The starting design is a 75-residue, three-helix minibinder directed against an HTH hxlR-type domain-containing protein, and the modelling finds no dependable way to seat it on that target. Every structure and outcome described here is computed, with nothing measured in a laboratory.

Target sequence: MPKLPSNLAASECVRGDAALTRAFTLLGKRWSGIVLGCLRSGPAGFRELSRAIVGVSDSVLSDRLSELTEAGLITRTVDEGPPVTVSYALTTSGLALMPALDQISHWAQEHLPA

Starting binder: MSRAERVRRIRELLAAQNEILRRALGVGFDEEDVEEDVEVLETVDPDSPEYRMARANAFLRIALFALFLDALARS

Here is the predicted structure of the unmutated complex.
Amino acid sequence: MPKLPSNLAASECVRGDAALTRAFTLLGKRWSGIVLGCLRSGPAGFRELSRAIVGVSDSVLSDRLSELTEAGLITRTVDEGPPVTVSYALTTSGLALMPALDQISHWAQEHLPA
Amino acid sequence: MSRAERVRRIRELLAAQNEILRRALGVGFDEEDVEEDVEVLETVDPDSPEYRMARANAFLRIALFALFLDALARS
């Protein structure tokens, strides 16, 4: 069966995919995907992330962590032992995104210049 | 492909993607973020960690747009 005109389908995609629109806005921001990738191997603190992500300023990293937390992809945890420490970790939703990021990375290796 | 050609292609792709995203979704990639990555791709040592991260940022945007087009085509 032929599809409806493309402009109608695009409008329905936008209305039906509010989470996808948020994902484009969030993952398209500088550093967001890299932060998620860094947390794949386990929880990390702010300074660990700042050292691992070369070129990110502390203010931008803080903004990205807040945005990813608000989106429900990471969680901020306070360990109350002395000293008090803060760490970030992927949520269930953040972990569920990792196979999609793997597919994106694989696609880029095959289709984009090194 | 030369460095200059690669950067020109990436800049052109990201600009075209933003136009389409704004028309379809009312939002696009942040132009300042895009330009920050493009500047690194133009000027920084390609073997450096800074270059690799800028490349990863830019390629994520290109790949996300490809997934968006694929979703549109399925509907």

Each candidate carries substitutions in the binder and is compared with the parent, the best design up to that point.

## Candidate 1

Leu60Phe is predicted to improve binding. The leucine version has no settled placement, whereas Phe60, on the binder's third helix, rests against the target's Gly33, Leu101 and Ile104. Glycine leaves room on a helix surface, and the broad ring plausibly fills it while meeting the two aliphatic side chains. This candidate becomes the parent.

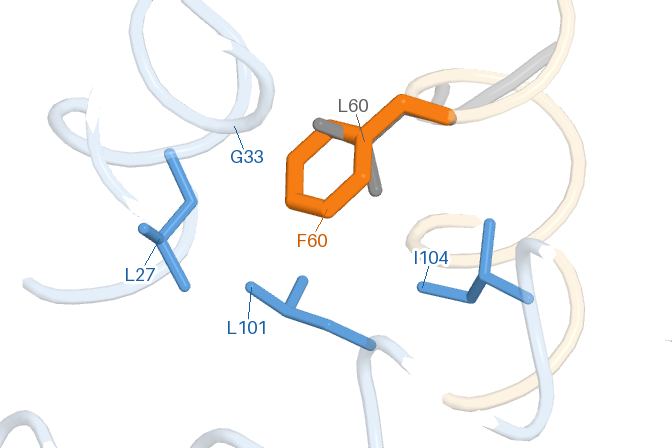
Leu60Phe near the target's Leu27, Gly33, Leu101 and Ile104, with the old side chain gray, the new one orange and target residues blue. In every panel, a dashed line is a polar contact in that particular model; the discussion ignores those that don't recur across predictions.

## Candidate 2

Phe59Val/Ala63Val leaves the modelled interaction about as strong as before. In the third helix, Phe59 lies against the target's Ala108 and Leu112, while the shorter valine only grazes Ala108. Val63 keeps the alanine's contact with target Ile104. Both changes seem tolerated, though they could offset each other, and the parent stays.

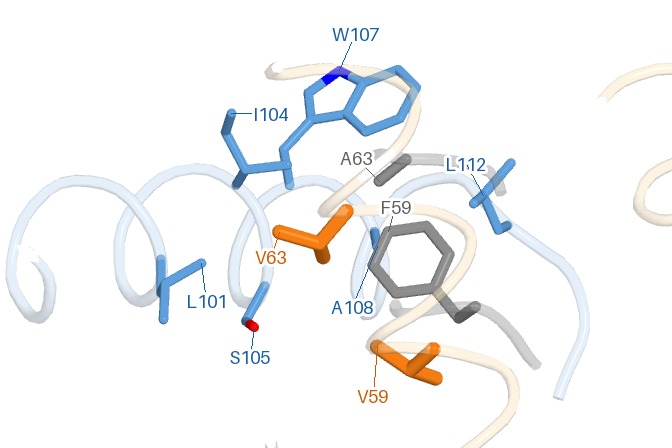
Phe59Val/Ala63Val beside the target's Ile104, Trp107, Ala108 and Leu112.

## Candidate 3

Ala63Tyr/Phe65Trp is predicted to impair binding severely. In the parent, Ala63 sits against the target's Ile104 and Phe65 just brushes its Phe24. With both enlarged, the binder has no reliable placement. Crowding at the close-set position 63 is a reasonable suspicion, but the tryptophan may also contribute.

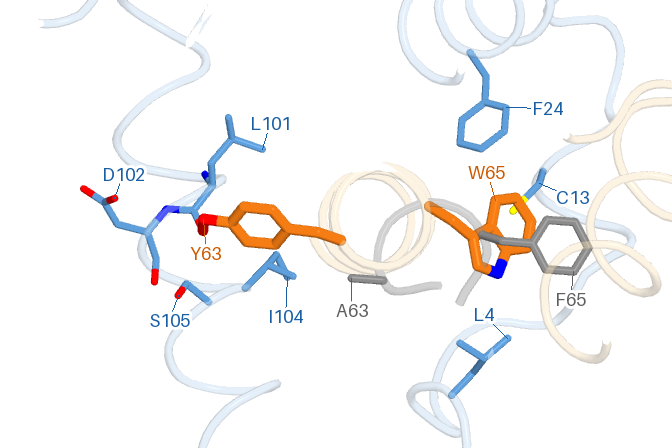
Ala63Tyr/Phe65Trp with the target's Phe24, Leu101, Ile104 and Ser105.

## Candidate 4

Phe59Leu makes no appreciable difference to predicted binding. Leucine keeps the contact with the target's Leu112 but gives up Ala108. Elsewhere, binder Ile20 reaches target Leu4, and binder Arg55 lets go of target Pro113 and Ala114. Position 59 apparently does not need an aromatic ring, and the parent is retained.

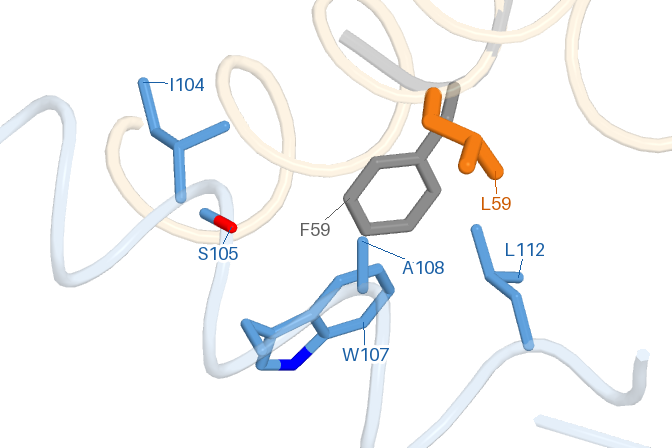
Phe59Leu next to the target's Trp107, Ala108 and Leu112.

## Candidate 5

With Arg6Leu/Leu25Gly, the modelled interaction is essentially unchanged. Both sites are in the first helix. Leu6 lightly touches the target's Pro113, where arginine has no steady contact, and Gly25 loses the leucine's faint contacts with target Asp17 and Thr21. The binder shifts, but neither site seems to carry much of this parent's interface. Neither substitution is kept.

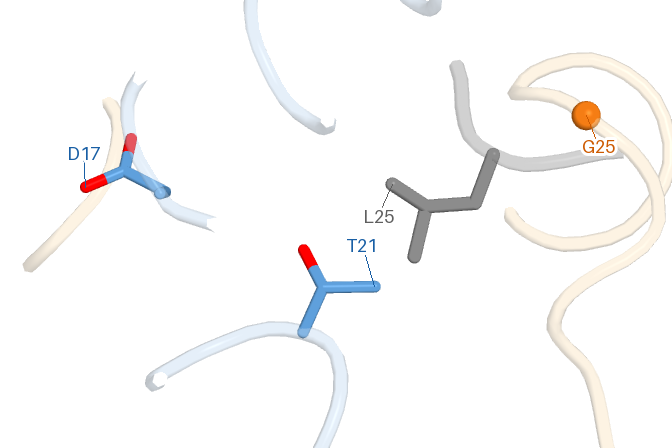
Leu25Gly near the target's Asp17 and Thr21.

## Candidate 6

Arg55Gly/Leu64Lys sharply diminishes predicted binding. In the parent's third helix, Arg55 hydrogen-bonds to the backbone of target Pro113 and leans on Ala114, while Leu64 nestles against target Phe24 and Leu27. The candidate has no trustworthy pose. Glycine removes a side chain and tends to loosen a helix, and lysine brings charge to an oily patch, so either could be responsible.

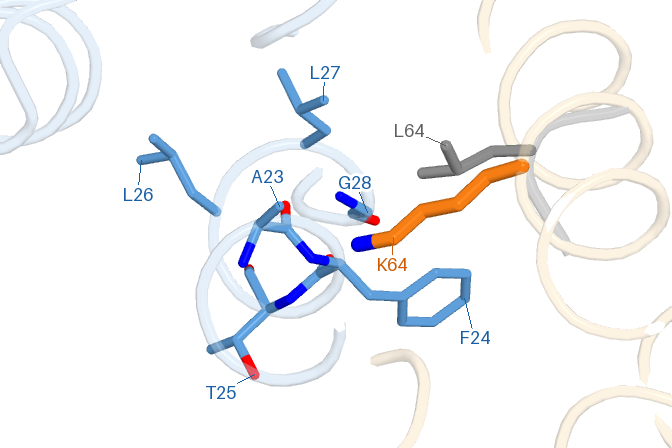
Leu64Lys, laid onto the parent's pose, near the target's Ala23, Phe24 and Leu27.

## Candidate 7

The modelled interaction gets weaker with Ala63Tyr/Leu72Glu. Leu72, late in the third helix, has no steady target contact in this parent, whereas Ala63 adjoins the target's Ile104. Again no dependable pose emerges. Tyr63 is common to this candidate and candidate 3, which suggests that a site tolerating valine lacks room for a large ring, although tyrosine is never tested there alone.

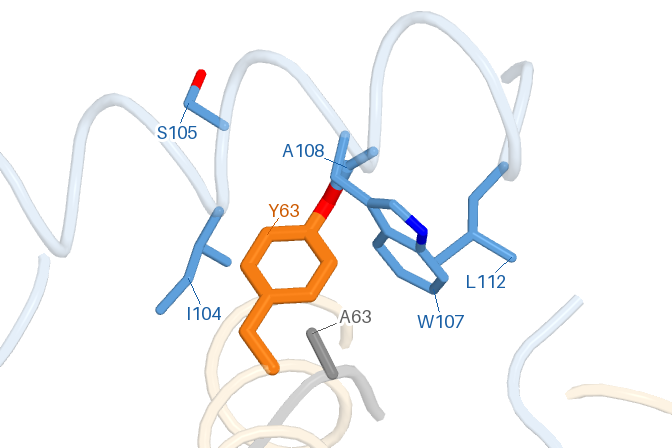
Ala63Tyr among the target's Ile104, Ser105, Trp107 and Ala108.

## Candidate 8

Asn57Met is predicted to leave binding much the same. Asn57, in the third helix, touches the target's Trp31 and hydrogen-bonds to its backbone. Methionine gives up that bond but spreads across target Arg30, Trp31 and Ile34, while binder Ala56 loses Ile34. Nonpolar contact seems to compensate for the polar one, and the parent stands.

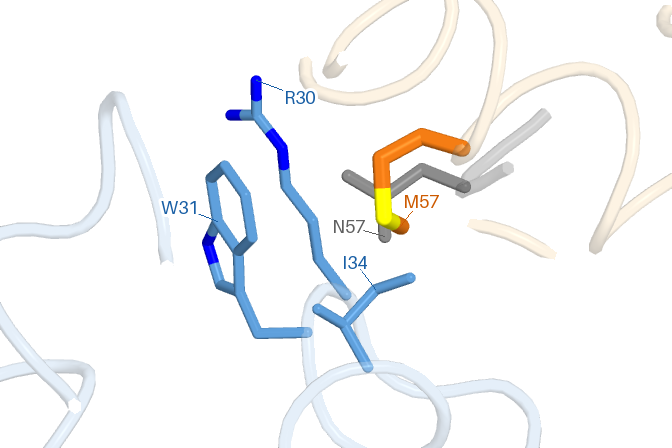
Asn57Met beside the target's Arg30, Trp31 and Ile34.

## Candidate 9

Ser75Pro has no evident effect on the modelled interaction. Neither residue makes steady contact with the target from the binder's C-terminal tip, where proline has little helix to disrupt. The serine stays.

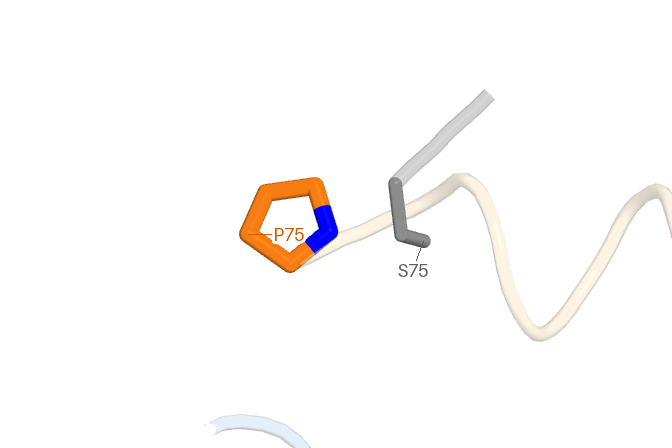
Ser75Pro, with the old binder laid onto the new pose and no target residue near enough to draw.

## Candidate 10

Phe29Ser/Met53Leu is predicted to impair binding. Phe29, in the loop after the first helix, covers the target's Phe24 and Gly28. Met53, in the third helix, reaches target Trp31, Ile34, Ile53 and Val54. The candidate's placement is uncertain. Serine removes an aromatic surface and leucine replaces a flexible chain with a branched one, but their effects cannot be separated.

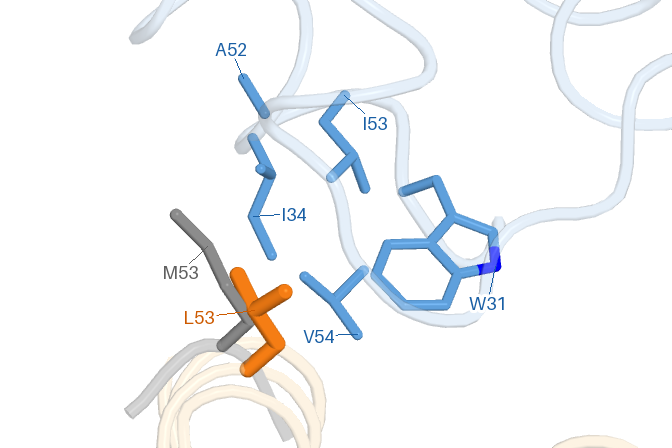
Met53Leu near the target's Trp31, Ile34, Ile53 and Val54.

## Candidate 11

Under Leu25Thr/Phe60Ala, the modelled interaction gets much weaker. The parent's Leu25 only skims the target's Asp17 and Thr21, while Phe60 engages its Gly33, Leu101 and Ile104. No convincing pose remains. Since glycine is tolerated at position 25 in candidate 5, loss of the ring at 60 is the likelier cause.

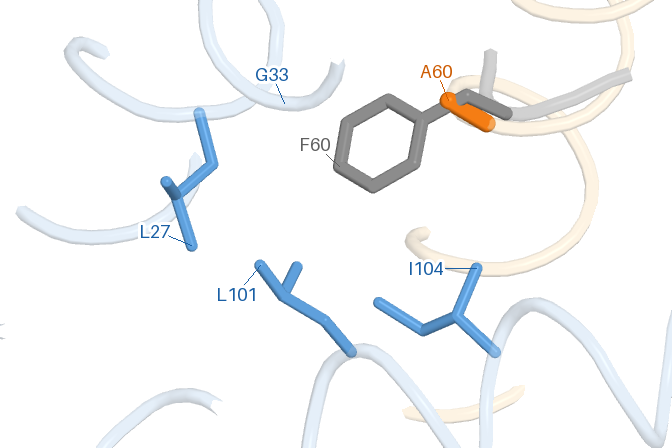
Phe60Ala facing the target's Leu27, Gly33, Leu101 and Ile104.

## Candidate 12

Met53Thr/Phe60Tyr is predicted to boost binding greatly. Thr53 keeps the methionine's contacts with target Trp31 and Ile34, loses Ile53, and hydrogen-bonds to the backbone of Val54. Tyr60 stays against target Gly33 and Leu101, exchanges Ile104 for Leu27, and hydrogen-bonds to the Leu27 backbone. Binder Phe68 also gains target Ala23 and Leu27, although binder Arg55 and Asn57 lose their bonds to the target backbone.

Each new side chain offers a hydroxyl alongside nonpolar surface, which may suit main-chain groups exposed amid hydrophobic residues. This comparison cannot divide the credit, and both substitutions pass into the new parent.

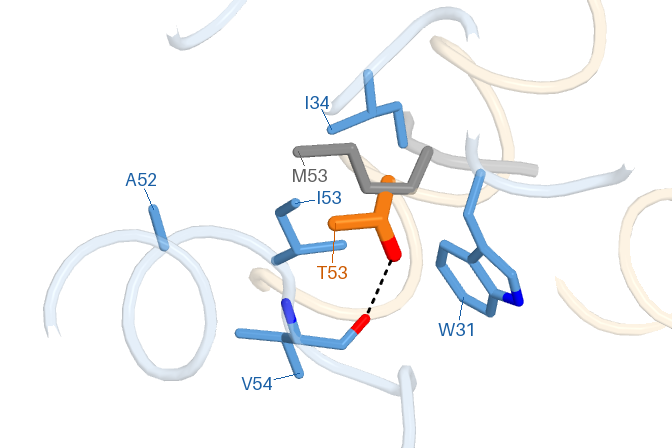
Met53Thr with the target's Trp31, Ile34, Ile53 and Val54.

## Candidate 13

Asp33Gln/Tyr60Phe strongly diminishes predicted binding. In the second helix, Gln33 keeps the aspartate's contact with target Arg30 and adds a hydrogen bond to its backbone, but gives up a complementary charge. Phe60 keeps the ring contacts and adds target Ile104, yet cannot bond to the Leu27 backbone. The binder shifts, and its Phe68 leaves target Ala23 and Leu27. The missing hydroxyl is a plausible cause, as is the missing charge.

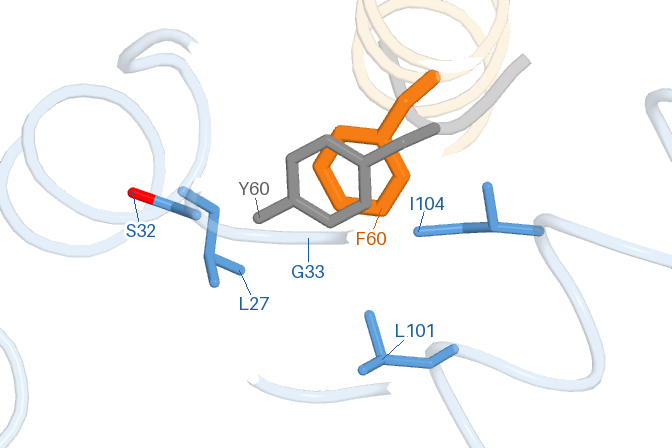
Tyr60Phe near the target's Leu27, Gly33, Leu101 and Ile104.

## Candidate 14

Arg6Leu/Tyr60Gln makes the modelled interaction far weaker. In this parent, Arg6 touches the target's Pro113 and Ala114, and Tyr60 supplies both ring contacts and the bond to target Leu27. The candidate cannot be placed reliably. Glutamine can donate a hydrogen bond but lacks a rigid, flat face, so polarity alone may be insufficient at 60. The change at position 6 may add to the loss.

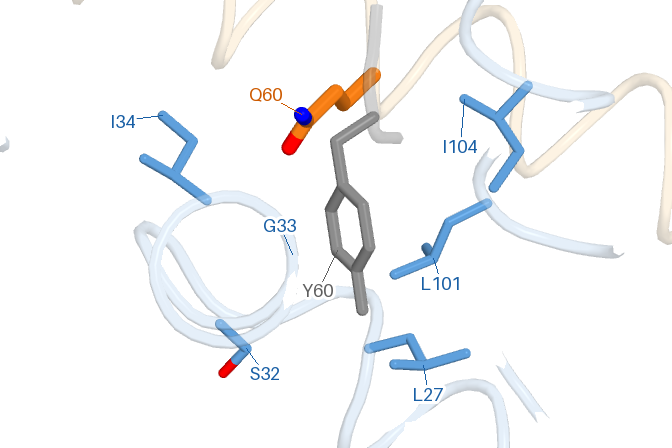
Tyr60Gln beside the target's Leu27, Gly33, Leu101 and Ile104.

## Candidate 15

Leu25His/Phe29Tyr is predicted to impair binding heavily. Leu25 now lies against the target's Leu20 and Phe24, its backbone hydrogen-bonded to Thr21, whereas histidine merely grazes target Arg15 and Thr21. Tyr29 retains target Phe24 but loses Gly28. The pose moves, and binder Phe68 loses target Ala23 and Leu27. Added polarity seems ill suited to this hydrophobic patch, though neither substitution can be singled out.

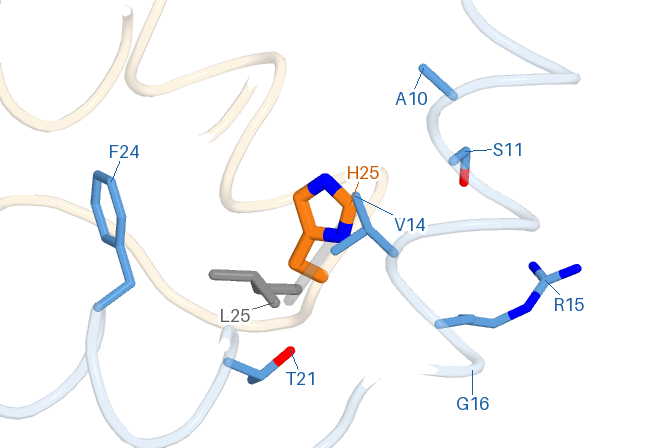
Leu25His near the target's Val14, Arg15, Thr21 and Phe24.

## Candidate 16

Arg61Leu is predicted to diminish binding. Arg61, in the third helix, sits near the target's like-charged Arg30, and leucine removes that repulsion while touching target Gly28. The binder shifts, however: its Asn57, Tyr60 and Phe68 lose target Ile34, Leu101 and Ala23 respectively, while other contacts form, including binder Ile62 with target Trp107. These exchanges do not clearly explain the decline.

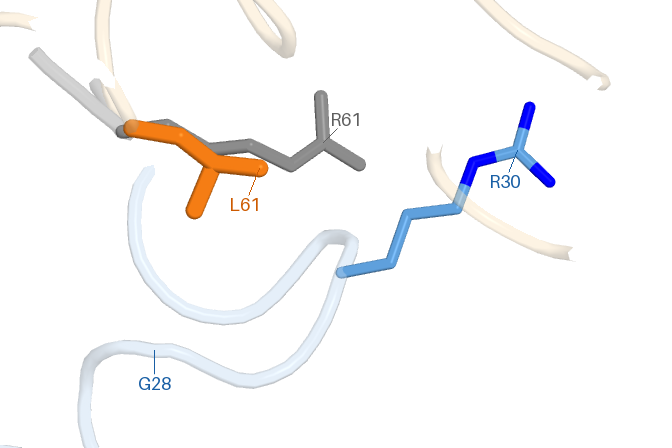
Arg61Leu next to the target's Gly28 and Arg30.

## Candidate 17

With Met1His/Leu67Tyr, the modelled interaction gets stronger. Position 1 makes no steady target contact in either form. In the third helix, Leu67 touches the target's Leu101, whereas Tyr67 extends across Ala100, Gln103 and Ile104. The pose adjusts, and binder Arg55 gains hydrogen bonds to the backbone of target Pro113 and Ala114, while some contacts with target Ile34 and Leu101 lapse. Tyrosine's wider coverage of a partly polar helix face is the likely source of the gain, though it is not isolated. Both substitutions are carried forward.

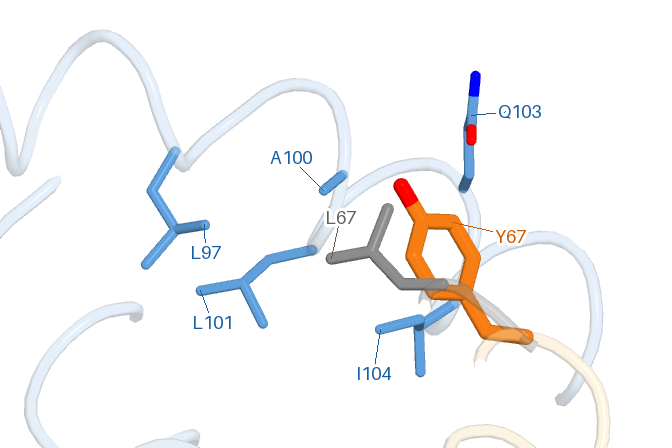
Leu67Tyr along the target's Ala100, Leu101, Gln103 and Ile104.

## Candidate 18

Tyr60Phe alone is predicted to impair binding drastically. Phenylalanine keeps the contacts with target Gly33 and Ile104 and even adds Leu101, but the hydrogen bond to the Leu27 backbone disappears. Only a hydroxyl distinguishes the two designs, so that bond appears central, consistent with candidates 12 and 13. Tyr60 stays.

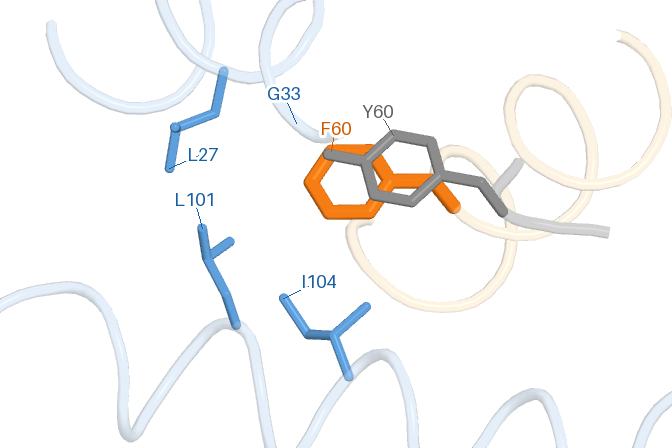
Tyr60Phe among the target's Leu27, Gly33, Leu101 and Ile104.

## The resulting design

Candidate 17 is the best overall, with a confidently modelled interface and much stronger predicted binding than the start. It differs from the starting design by Met1His/Met53Thr/Leu60Tyr/Leu67Tyr.

Its sequence: HSRAERVRRIRELLAAQNEILRRALGVGFDEEDVEEDVEVLETVDPDSPEYRTARANAFYRIALFAYFLDALARS

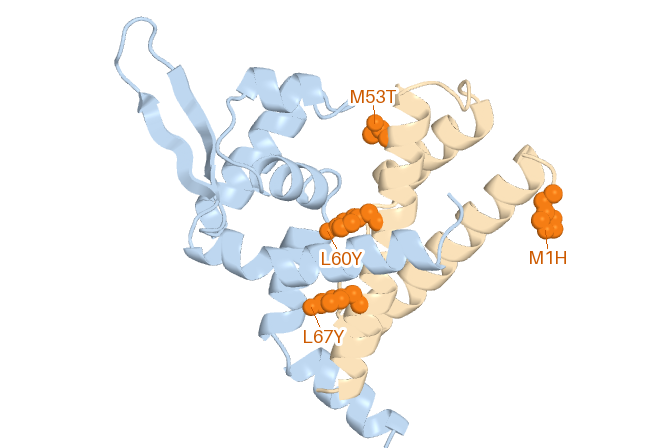
The whole final complex, with the target pale blue, the binder pale orange and side chains that differ from the start as orange spheres.

## What the target asks of a binder

The predictions favor a long helix laid across the target's hydrophobic surface and anchored by hydrogen bonds to its backbone. The clearest preference is tyrosine at binder position 60, with its ring over target Gly33 and Ile104 and its hydroxyl available to the Leu27 backbone. Thr53, bonded to target Val54, and Tyr67, spanning target Ala100, Gln103 and Ile104, are also favored, though each is tested only with a second substitution.

Around these, the models favor nonpolar side chains at binder positions 25, 29, 64 and 68 to surround target Phe24, and a small one at 63 against target Ile104, Trp107 and Ala108. In the best design, binder Glu36 and Asp37 form salt bridges with target Arg30, and binder Arg55 bonds to the target's C-terminal backbone. Positions 57, 59 and 75 tolerate the substitutions tried on an earlier parent.

The predictions argue against losing the hydroxyl or ring at 60 and, less directly, against a bulky ring at 63 or polar and charged groups in the cluster around target Phe24. They also favor keeping Arg61 over leucine, despite its like-charged neighbor on the target.